Student: The target is 4-carboxymuconolactone decarboxylase, and the binder is a 63-residue minibinder. Which part of the target's surface does it cover, given these two chains?
Target sequence: MSNEKYEKGLQIRTQVLGEAYVNRSMQNADDFTKPLQDLVTEYCWGHVWGRDGLSLKERSMINLAMISALNRPHELKLHIRGALRNGLSREQIREILLQVGIYCGVPAAVDSFRLAREAFAEADAEPTR
Starting binder: NEEKEKLKEFLWKMIDKAKDEFEYQEYQYYDNGKGNPDDLEKASRRYIRVAKIVRYALKKLDQ

Here is the predicted structure of the unmutated complex.
Amino acid sequence: MSNEKYEKGLQIRTQVLGEAYVNRSMQNADDFTKPLQDLVTEYCWGHVWGRDGLSLKERSMINLAMISALNRPHELKLHIRGALRNGLSREQIREILLQVGIYCGVPAAVDSFRLAREAFAEADAEPTR
Amino acid sequence: NEEKEKLKEFLWKMIDKAKDEFEYQEYQYYDNGKGNPDDLEKASRRYIRVAKIVRYALKKLDQ
């Protein structure tokens, strides 16, 4: 059952992570995962990302720092590609990861730099037709 | 010519196939709580490699 926050969340999630990714996620949700997908779409994207207090770009900046510090490598790569889609430059992403190194530890930053290179290569692989 | 255009179509299908596998592994791991992170990493590396090779080939066909 859709509601206003769910629909807004789906729009924002699609804008940040990409239509293809979100469509595959929705198509492959089963009875076990659907409540989690609904929770993420409505509350993460609709209720928090949809607030006016920070732009989508600013929220991506904060999110990259948190994910990098939490050592979530595959989620970091996904959100780096999302941040590029939201208008962050590769130079801005570098600055965020440098800040992580100072406040959260150099090893986390070194790992995140390697993951950023991989995410940039994934973004570069996207065909332009 | 017609042979050149058929080759371009094949090359684009190679990228599309590698992209589909990468995106499949991505949502299995992140959204469905399934999959193997090694398989996701392999799919990512293959996608990047295939895209690089195909872009080079497409560039040469347009010369």
């Amino acid at each position: 059952m859709s509601n206003e926050k769910y629909e807004k969340g789906l729009q924002i999630r699609t804008q940040v992570l990409g239509e293809a990714y979100v469509n595959r996620s929705m198509q492959n949700a089963d009875d076990f995962t659907k409540p989690l997908q609904d929770l993420v779409t409505e509350y993460c994207w609709g209720h928090v990302w949809g607030r006016d207090g920070l732009s989508l770009k600013e929220r991506s900046m904060i999110n990259l720092a948190m994910i990098s510090a939490l050592n979530r490598p595959h989620e970091l790569k996904l959100h780096i590609r999302g941040a590029l889609r939201n208008g962050l430059s590769r130079e801005q992403i570098r600055e965020i990861l440098l800040q992580v190194g100072i406040y959260c530890g150099v090893p986390a930053a070194v790992d995140s730099f390697r993951l950023a290179r991989e995410a940039f290569a994934e973004a570069d692989a996207e065909p332009t037709r | 010519n017609e042979e050149k255009e058929k080759l371009k179509e094949f090359l684009w299908k190679m990228i599309d196939k590698a992209k589909d596998e990468f995106e499949y592994q991505e949502y299995q791991y992140y959204d469905n709580g399934k999959g193997n992170p090694d398989d996701l990493e392999k799919a990512s590396r293959r996608y990047i490699r295939v895209a690089k090779i195909v872009r080079y080939a497409l560039k040469k066909l347009d010369q």

Tutor: It covers a mostly helical surface. One stretch of the target runs from R13 through Y21, R24, S25 and N28 to T33 and Q37. Beside it lie H74, E75, L78 and R81, then A121, E122 and A125, and a loop from E126 to R129. So there are arginines, acids and small greasy patches close together. Both the structures and the outcomes here are computed from how a structure prediction model scores the interface, and no experiment has confirmed any of them.

Student: Take the first round, L40N, in the binder's second helix. The starting design has no settled placement on the target, so L40 has no contacts to describe. What is the expected binding outcome?

Tutor: Probably unchanged binding, so the template stays as it is. N40 has no dependable contacts either. The edit trades a greasy side chain for a polar one, but without a settled placement the model gives no reason for the result.

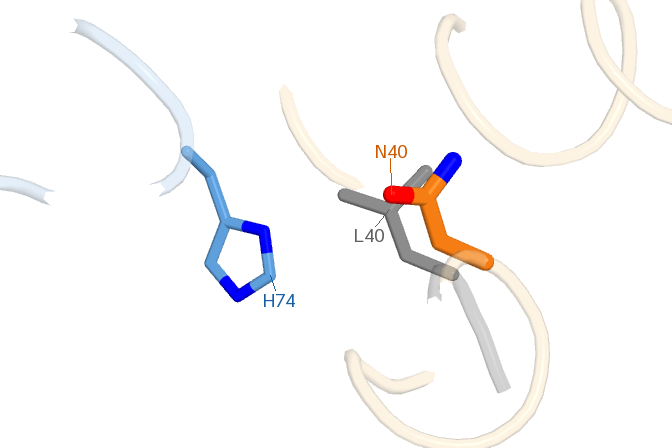
Close-up of L40N near the target's H74, with the old side chain in gray, the new one in orange and the target in blue. Here and below, any dashes link polar atoms that lie close in one sampled model; the description keeps to bonds found in a majority of the models.

Student: Next is F22I+Y29V, both in the first helix, again with no reliable contacts beforehand. How does the pair alter the interaction between binder and target?

Tutor: The prediction is that it leaves the interaction unaltered, and the template stays. Both edits shrink an aromatic side chain, but the complex is still unsettled, so this says little about what either position does once the binder is docked.

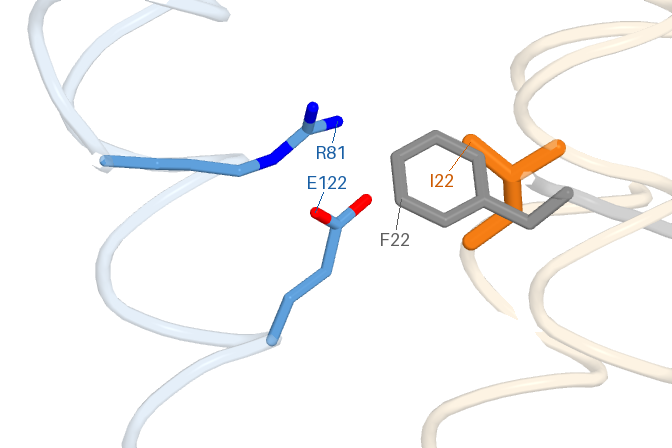
Close-up of F22I, from the F22I+Y29V round, with the target's R81 and E122.

Student: Now Y27Q+K34R. Position 27 is in the first helix and 34 in the loop between the helices, and neither has a settled contact. Does the pair leave affinity intact?

Tutor: No, predicted affinity increases, and both edits join the template. The model now places the binder with confidence. Q27 lies against the target's Y21, R24 and N28 and hydrogen-bonds to N28. R34 forms a salt bridge with the target's D30 and hydrogen-bonds to the backbone of N28. Polar and charged partners probably suit this stretch, though the two edits can't be credited separately.

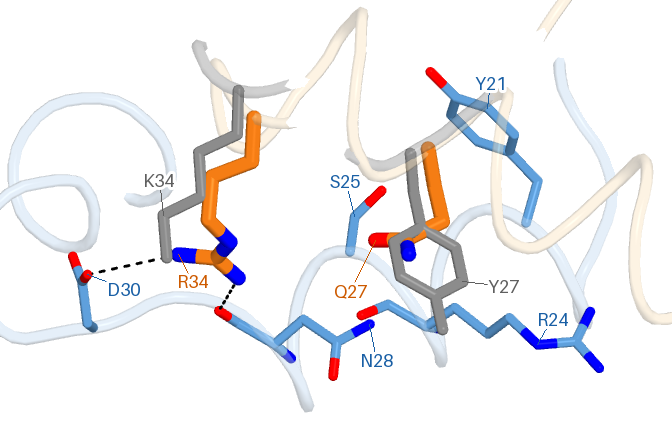
Close-up of Y27Q and K34R with the target's Y21, R24, S25, N28 and D30.

Student: A51G comes next, in the second helix, where A51 sits against the target's A125. Does the variant retain, exceed or fall short of the template's binding?

Tutor: It exceeds it, by prediction, and G51 is carried forward. The contacts don't explain why. G51 only grazes A125 and P127, and Y47 loses a hydrogen bond to the backbone of E126. Elsewhere, I15 now rests against E126 and R55 against P127.

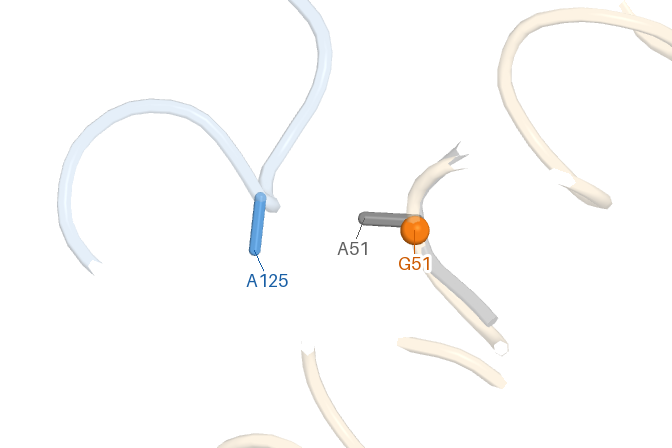
Close-up of A51G with the target's A125.

Student: Y47R is also in the second helix, where Y47 lies against the target's A125. How is the favourability of binding affected?

Tutor: It is predicted to go down, by a large margin, so Y47 stays. With R47 the model no longer finds a dependable placement. A likely reason is that a charged side chain is a poor replacement for an aromatic ring beside a small greasy alanine.

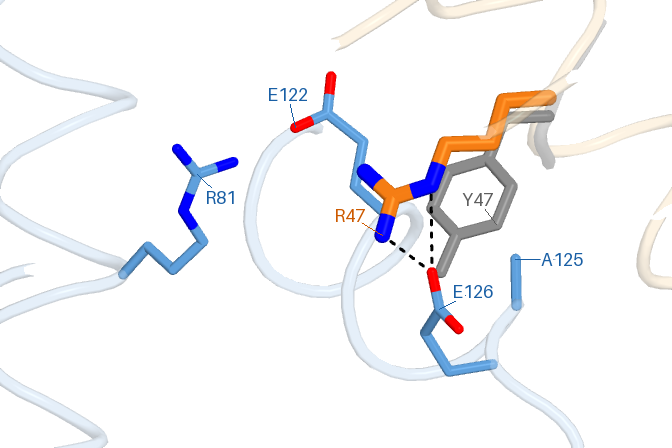
Close-up of Y47R with the target's R81, E122, A125 and E126.

Student: This round has three edits, D20N+E26S+Y47F. D20 forms a salt bridge with the target's R24. E26 forms one with R81 and also touches Y21 and L78. Y47 is on A125. What is the expected outcome?

Tutor: Probably diminished binding, and the template is kept. F47 still covers A125, but N20 has only a faint contact with R24, and S26 only faint ones with Y21 and R81. Losing two salt bridges is the likeliest cause, though the round can't separate the three edits.

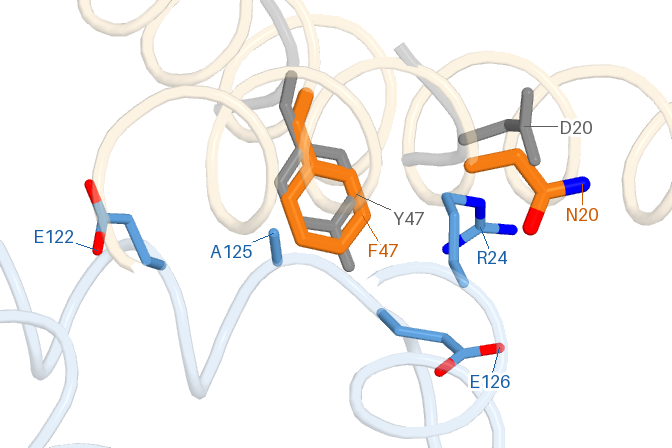
Close-up of Y47F and D20N, from the D20N+E26S+Y47F round, with the target's R24, E122, A125 and E126.

Student: Y47N returns to that tyrosine on A125, this time with a small polar side chain. How does it alter the interaction?

Tutor: The interaction is predicted to be greatly diminished, and Y47 stays. As with R47, the settled placement disappears. Asparagine is uncharged, so charge alone can't be the problem. Losing the large aromatic surface is a better guess.

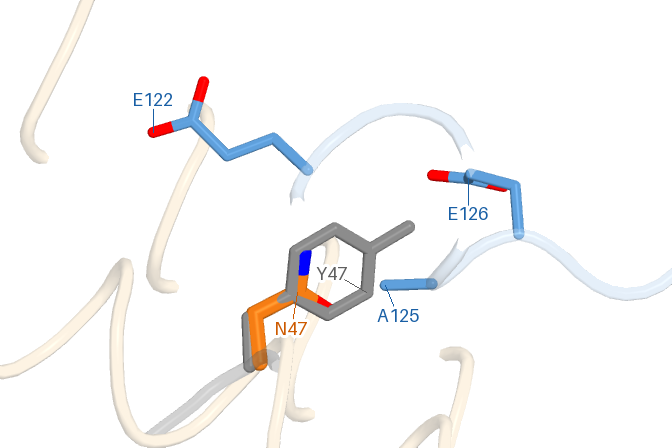
Close-up of Y47N with the target's E122, A125 and E126.

Student: E23D keeps the charge and shortens the side chain. E23, in the first helix, forms a salt bridge with the target's R24. Does affinity stay intact?

Tutor: No, predicted affinity drops, and E23 stays. D23 still pairs with R24, so the direct contact isn't what fails. The losses are nearby: K19 no longer forms its salt bridge with the target's E126, and Q27 comes away from Y21. The shorter side chain may shift its neighbours slightly.

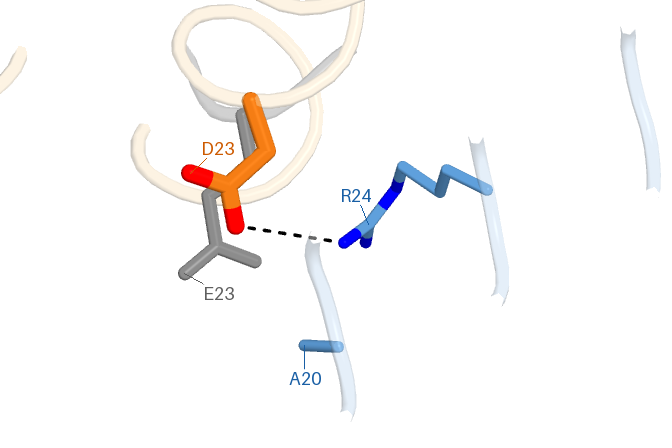
Close-up of E23D with the target's A20 and R24.

Student: Y47M tries a long, greasy, non-aromatic side chain in place of the tyrosine on A125. Does it retain, exceed or fall short of the template?

Tutor: It falls short in the prediction, though less severely than R47 or N47 did, and the template stands. M47 reaches both E122 and A125, so contact is kept. Elsewhere, Y30 loses a hydrogen bond to the backbone of the target's E75. Methionine perhaps replaces the ring's bulk but not its aromatic, polar character.

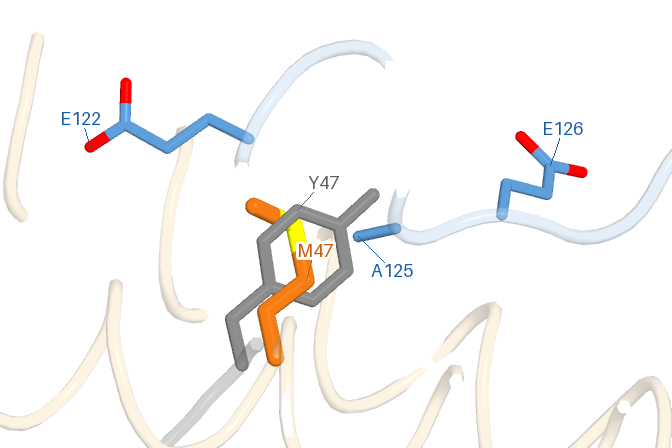
Close-up of Y47M with the target's E122, A125 and E126.

Student: Y29L is in the first helix, where Y29 only grazes the target's H74. How is the favourability of binding affected?

Tutor: It is predicted to be unaffected, so the template keeps Y29. L29 sits more firmly against H74, while R55 gains a hydrogen bond to the backbone of A125 and loses its contact with P127. The gain at H74 is probably too small to matter.

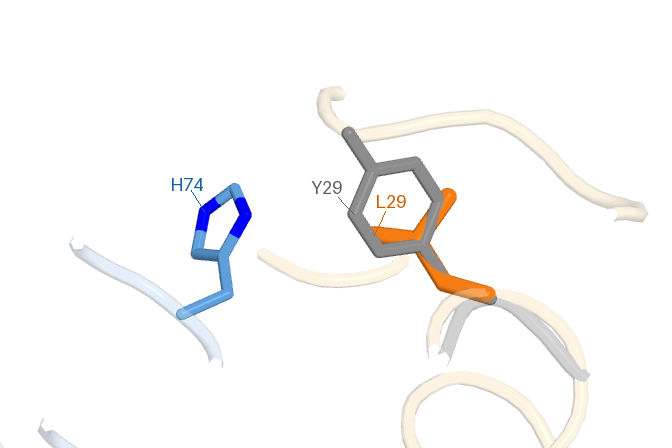
Close-up of Y29L with the target's H74.

Student: Now D16N+E26P, both in the first helix. D16 pairs with the target's R129, though it lies close to the acidic E126. E26 pairs with R81 and touches Y21 and L78. What is the expected outcome?

Tutor: Probably much diminished binding, and neither edit is kept. The settled placement is lost. Two salt bridges become impossible, and proline tends to break a helix. Either edit could be responsible, or both.

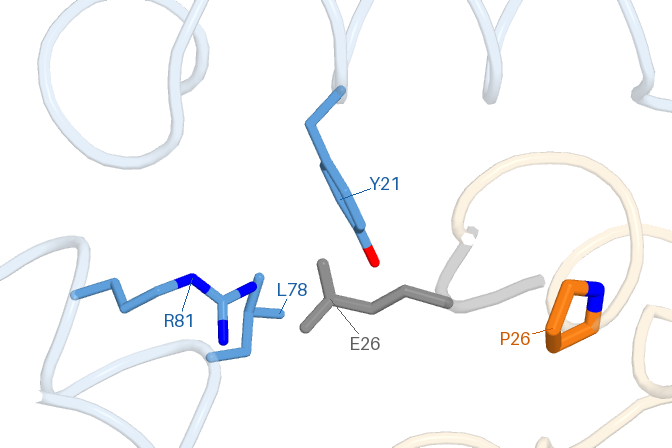
Close-up of E26P, from the D16N+E26P round, laid onto the earlier design's pose with the target's Y21, L78 and R81.

Student: D31Y is near the end of the first helix. D31 forms a salt bridge with the target's R13, hydrogen-bonds to Y21 and S25, and touches Q37. How does the edit alter the interaction?

Tutor: The interaction is predicted to be diminished, and D31 stays. Y31 still covers Y21, S25 and Q37 and adds L78, but it loses the salt bridge and the side chain's hydrogen bonds. Here a compact negative charge seems worth more than extra aromatic surface.

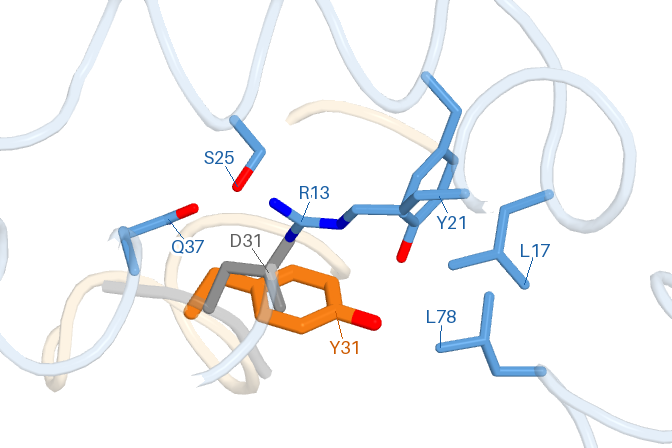
Close-up of D31Y with the target's R13, L17, Y21, S25, Q37 and L78.

Student: The next round is W12Y+Y24F+R55N. W12 lies against the target's P127 and R129, Y24 has faint contacts with R24 and N28, and R55 touches P127 and hydrogen-bonds to the backbone of D124. Is affinity intact?

Tutor: No, predicted affinity increases, and all three edits join the template. Y12 and F24 keep the old contacts. N55 keeps its own and adds a hydrogen bond to the backbone of A125. Y47 now also reaches E122 and hydrogen-bonds to E126. The added polar contacts may help, but the gain belongs to the trio.

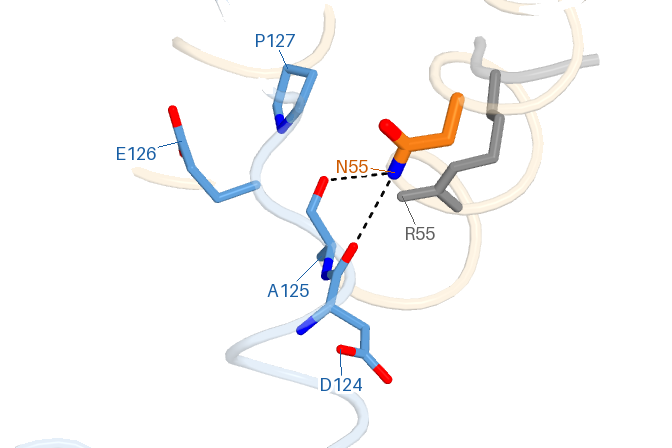
Close-up of R55N, from the W12Y+Y24F+R55N round, with the target's D124, A125, E126 and P127.

Student: Y12P+R34Y changes the new Y12, on P127 and R129, and the loop's R34, which pairs with the target's D30 and bonds to the backbone of N28. Does the variant retain, exceed or fall short of the template?

Tutor: It falls far short, by prediction, so both residues stay. P12 loses R129, and Y34 keeps only a hydrogen bond to D30. A proline within a helix and a lost salt bridge are both plausible causes, and this round can't choose between them.

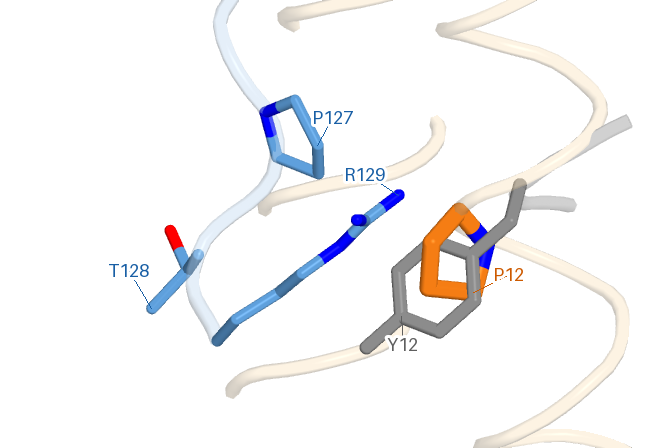
Close-up of Y12P, from the Y12P+R34Y round, with the target's P127, T128 and R129.

Student: Q28L+I48V is next. Q28 only grazes the target's N28, while I48, in the second helix, rests against A121 and E122. How is the favourability of binding affected?

Tutor: It is predicted to go up, and both edits are carried forward. V48 holds the same two contacts with a smaller side chain, while L28 has no steady contact with the target. Nearby, F24 settles against R24, and N32 gains hydrogen bonds to T33 and the backbone of S25. What drives the gain, and which edit brings it, stays open.

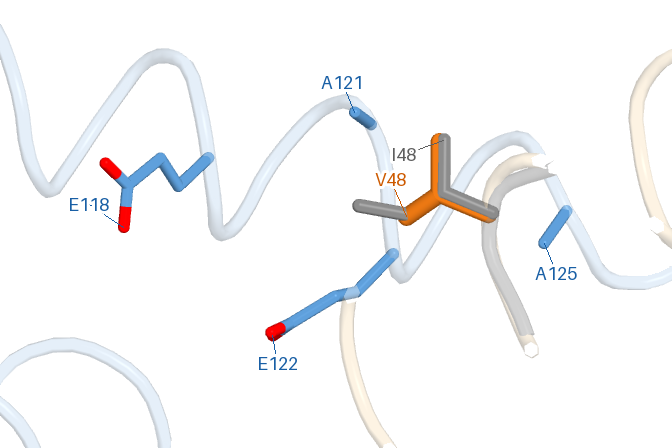
Close-up of I48V, from the Q28L+I48V round, with the target's E118, A121, E122 and A125.

Student: Y12F+E26M+V48Y touches three contact positions. Y12 is on P127 and R129, E26 pairs with R81 beside Y21 and L78, and V48 is on A121 and E122. What is the expected outcome?

Tutor: Probably much diminished binding, and the template stays. F12 keeps its contacts. M26 still touches Y21 and R81 but can't form the salt bridge, and the bulkier Y48 loses E122. The missing charge at 26 is a reasonable suspect, though not an isolated one.

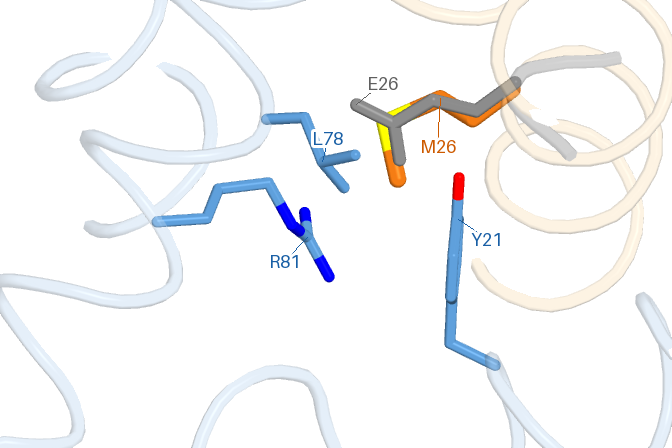
Close-up of E26M, from the Y12F+E26M+V48Y round, with the target's Y21, L78 and R81.

Student: Now K19H+N32M. K19 forms a salt bridge with the target's E126. N32 hydrogen-bonds to T33, Q37 and the backbone of S25. How does the pair alter the interaction?

Tutor: The interaction is predicted to be diminished, and neither edit is kept. H19 still hydrogen-bonds to E126, but M32 only rests against N28, and R34 loses its bond to the backbone of N28. Methionine can't replace asparagine's hydrogen bonds, which probably matters, though K19H may contribute.

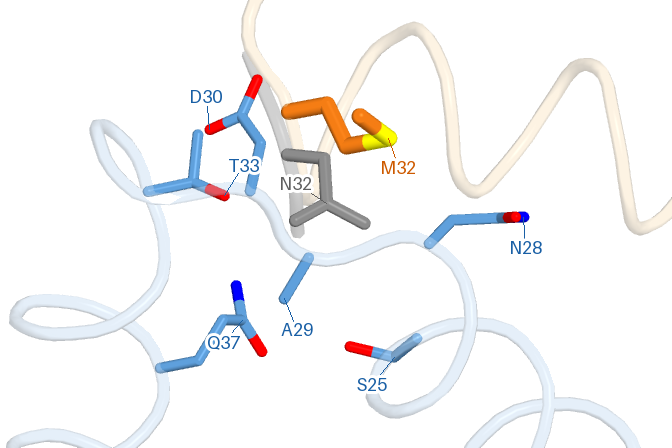
Close-up of N32M, from the K19H+N32M round, with the target's S25, N28, A29, D30, T33 and Q37.

Student: D16N+F22I revisits two positions. D16 pairs with the target's R129, and F22 now has a settled place against R81 and E122. Does affinity stay intact?

Tutor: No, predicted affinity drops sharply, and the template stands. The dependable placement is lost again. The pair removes a charge that faces an arginine and an aromatic ring that covers R81, so either loss could be to blame.

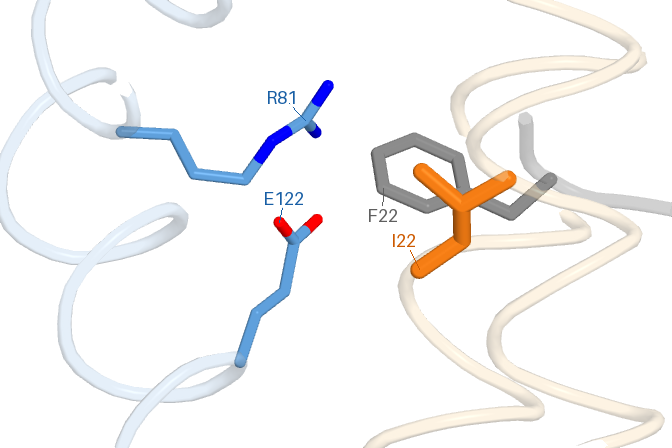
Close-up of F22I, from the D16N+F22I round, with the target's R81 and E122.

Student: Y30V is in the first helix, where Y30 lies against the target's E75 and L78. Does it retain, exceed or fall short of the template?

Tutor: It exceeds it, by prediction, and V30 joins the template. V30 gives up L78 and rests against H74 and E75. E23 now reaches Y21, and N32 reaches A29, though N32's side chain loses its bond to T33. The smaller residue may let its neighbours sit closer.

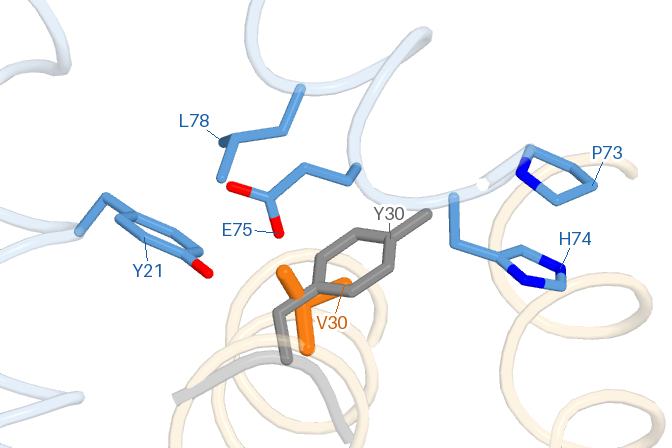
Close-up of Y30V with the target's Y21, P73, H74, E75 and L78.

Student: Which design is the best overall, and how does it compare with the start?

Tutor: It is the template with V30 included, predicted to bind far better than the starting design, and its placement is confident.
Final binder: NEEKEKLKEFLYKMIDKAKDEFEFQEQLYVDNGRGNPDDLEKASRRYVRVGKIVNYALKKLDQ

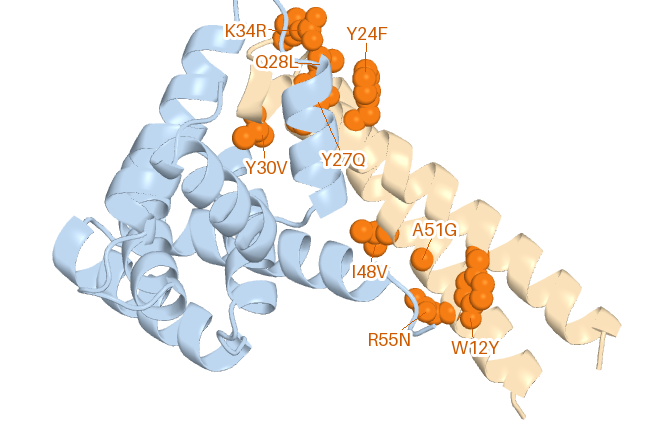
The whole final complex, with the target in pale blue, the binder in pale orange and the side chains that differ from the start as orange spheres.

Student: So what does this target want from a binder?

Tutor: The predictions favor a first helix whose charges match the target's. D16 faces R129, K19 faces E126, D20 faces R24, E26 faces R81 and D31 faces R13. The evidence is clearest at 31, where tyrosine alone does worse. Every change tried at 16, 19, 20 and 26 also loses, but always in company. At 23, even shortening glutamate to aspartate costs something.

Position 47 wants tyrosine, against E122 and A125 and bonded to E126. Arginine and asparagine are the worst replacements and methionine is milder, while phenylalanine was tried only alongside other edits. An aromatic residue at 12 suits P127 and R129, and F22 suits R81 and E122, though neither was tested alone in the docked complex.

Small side chains are favored at 30, where valine beats tyrosine, and at 51, where glycine beats alanine for reasons the contacts don't show. Valine at 48 also looks suitable, with less certainty. Polar residues fit at 27, 32 and 55, and arginine fits at 34, but those rounds all mixed edits. Position 29 seems tolerant.

As for what to avoid, the predictions speak against removing the first helix's charges, putting charge or a small polar residue at 47, and, more tentatively, placing proline within the first helix.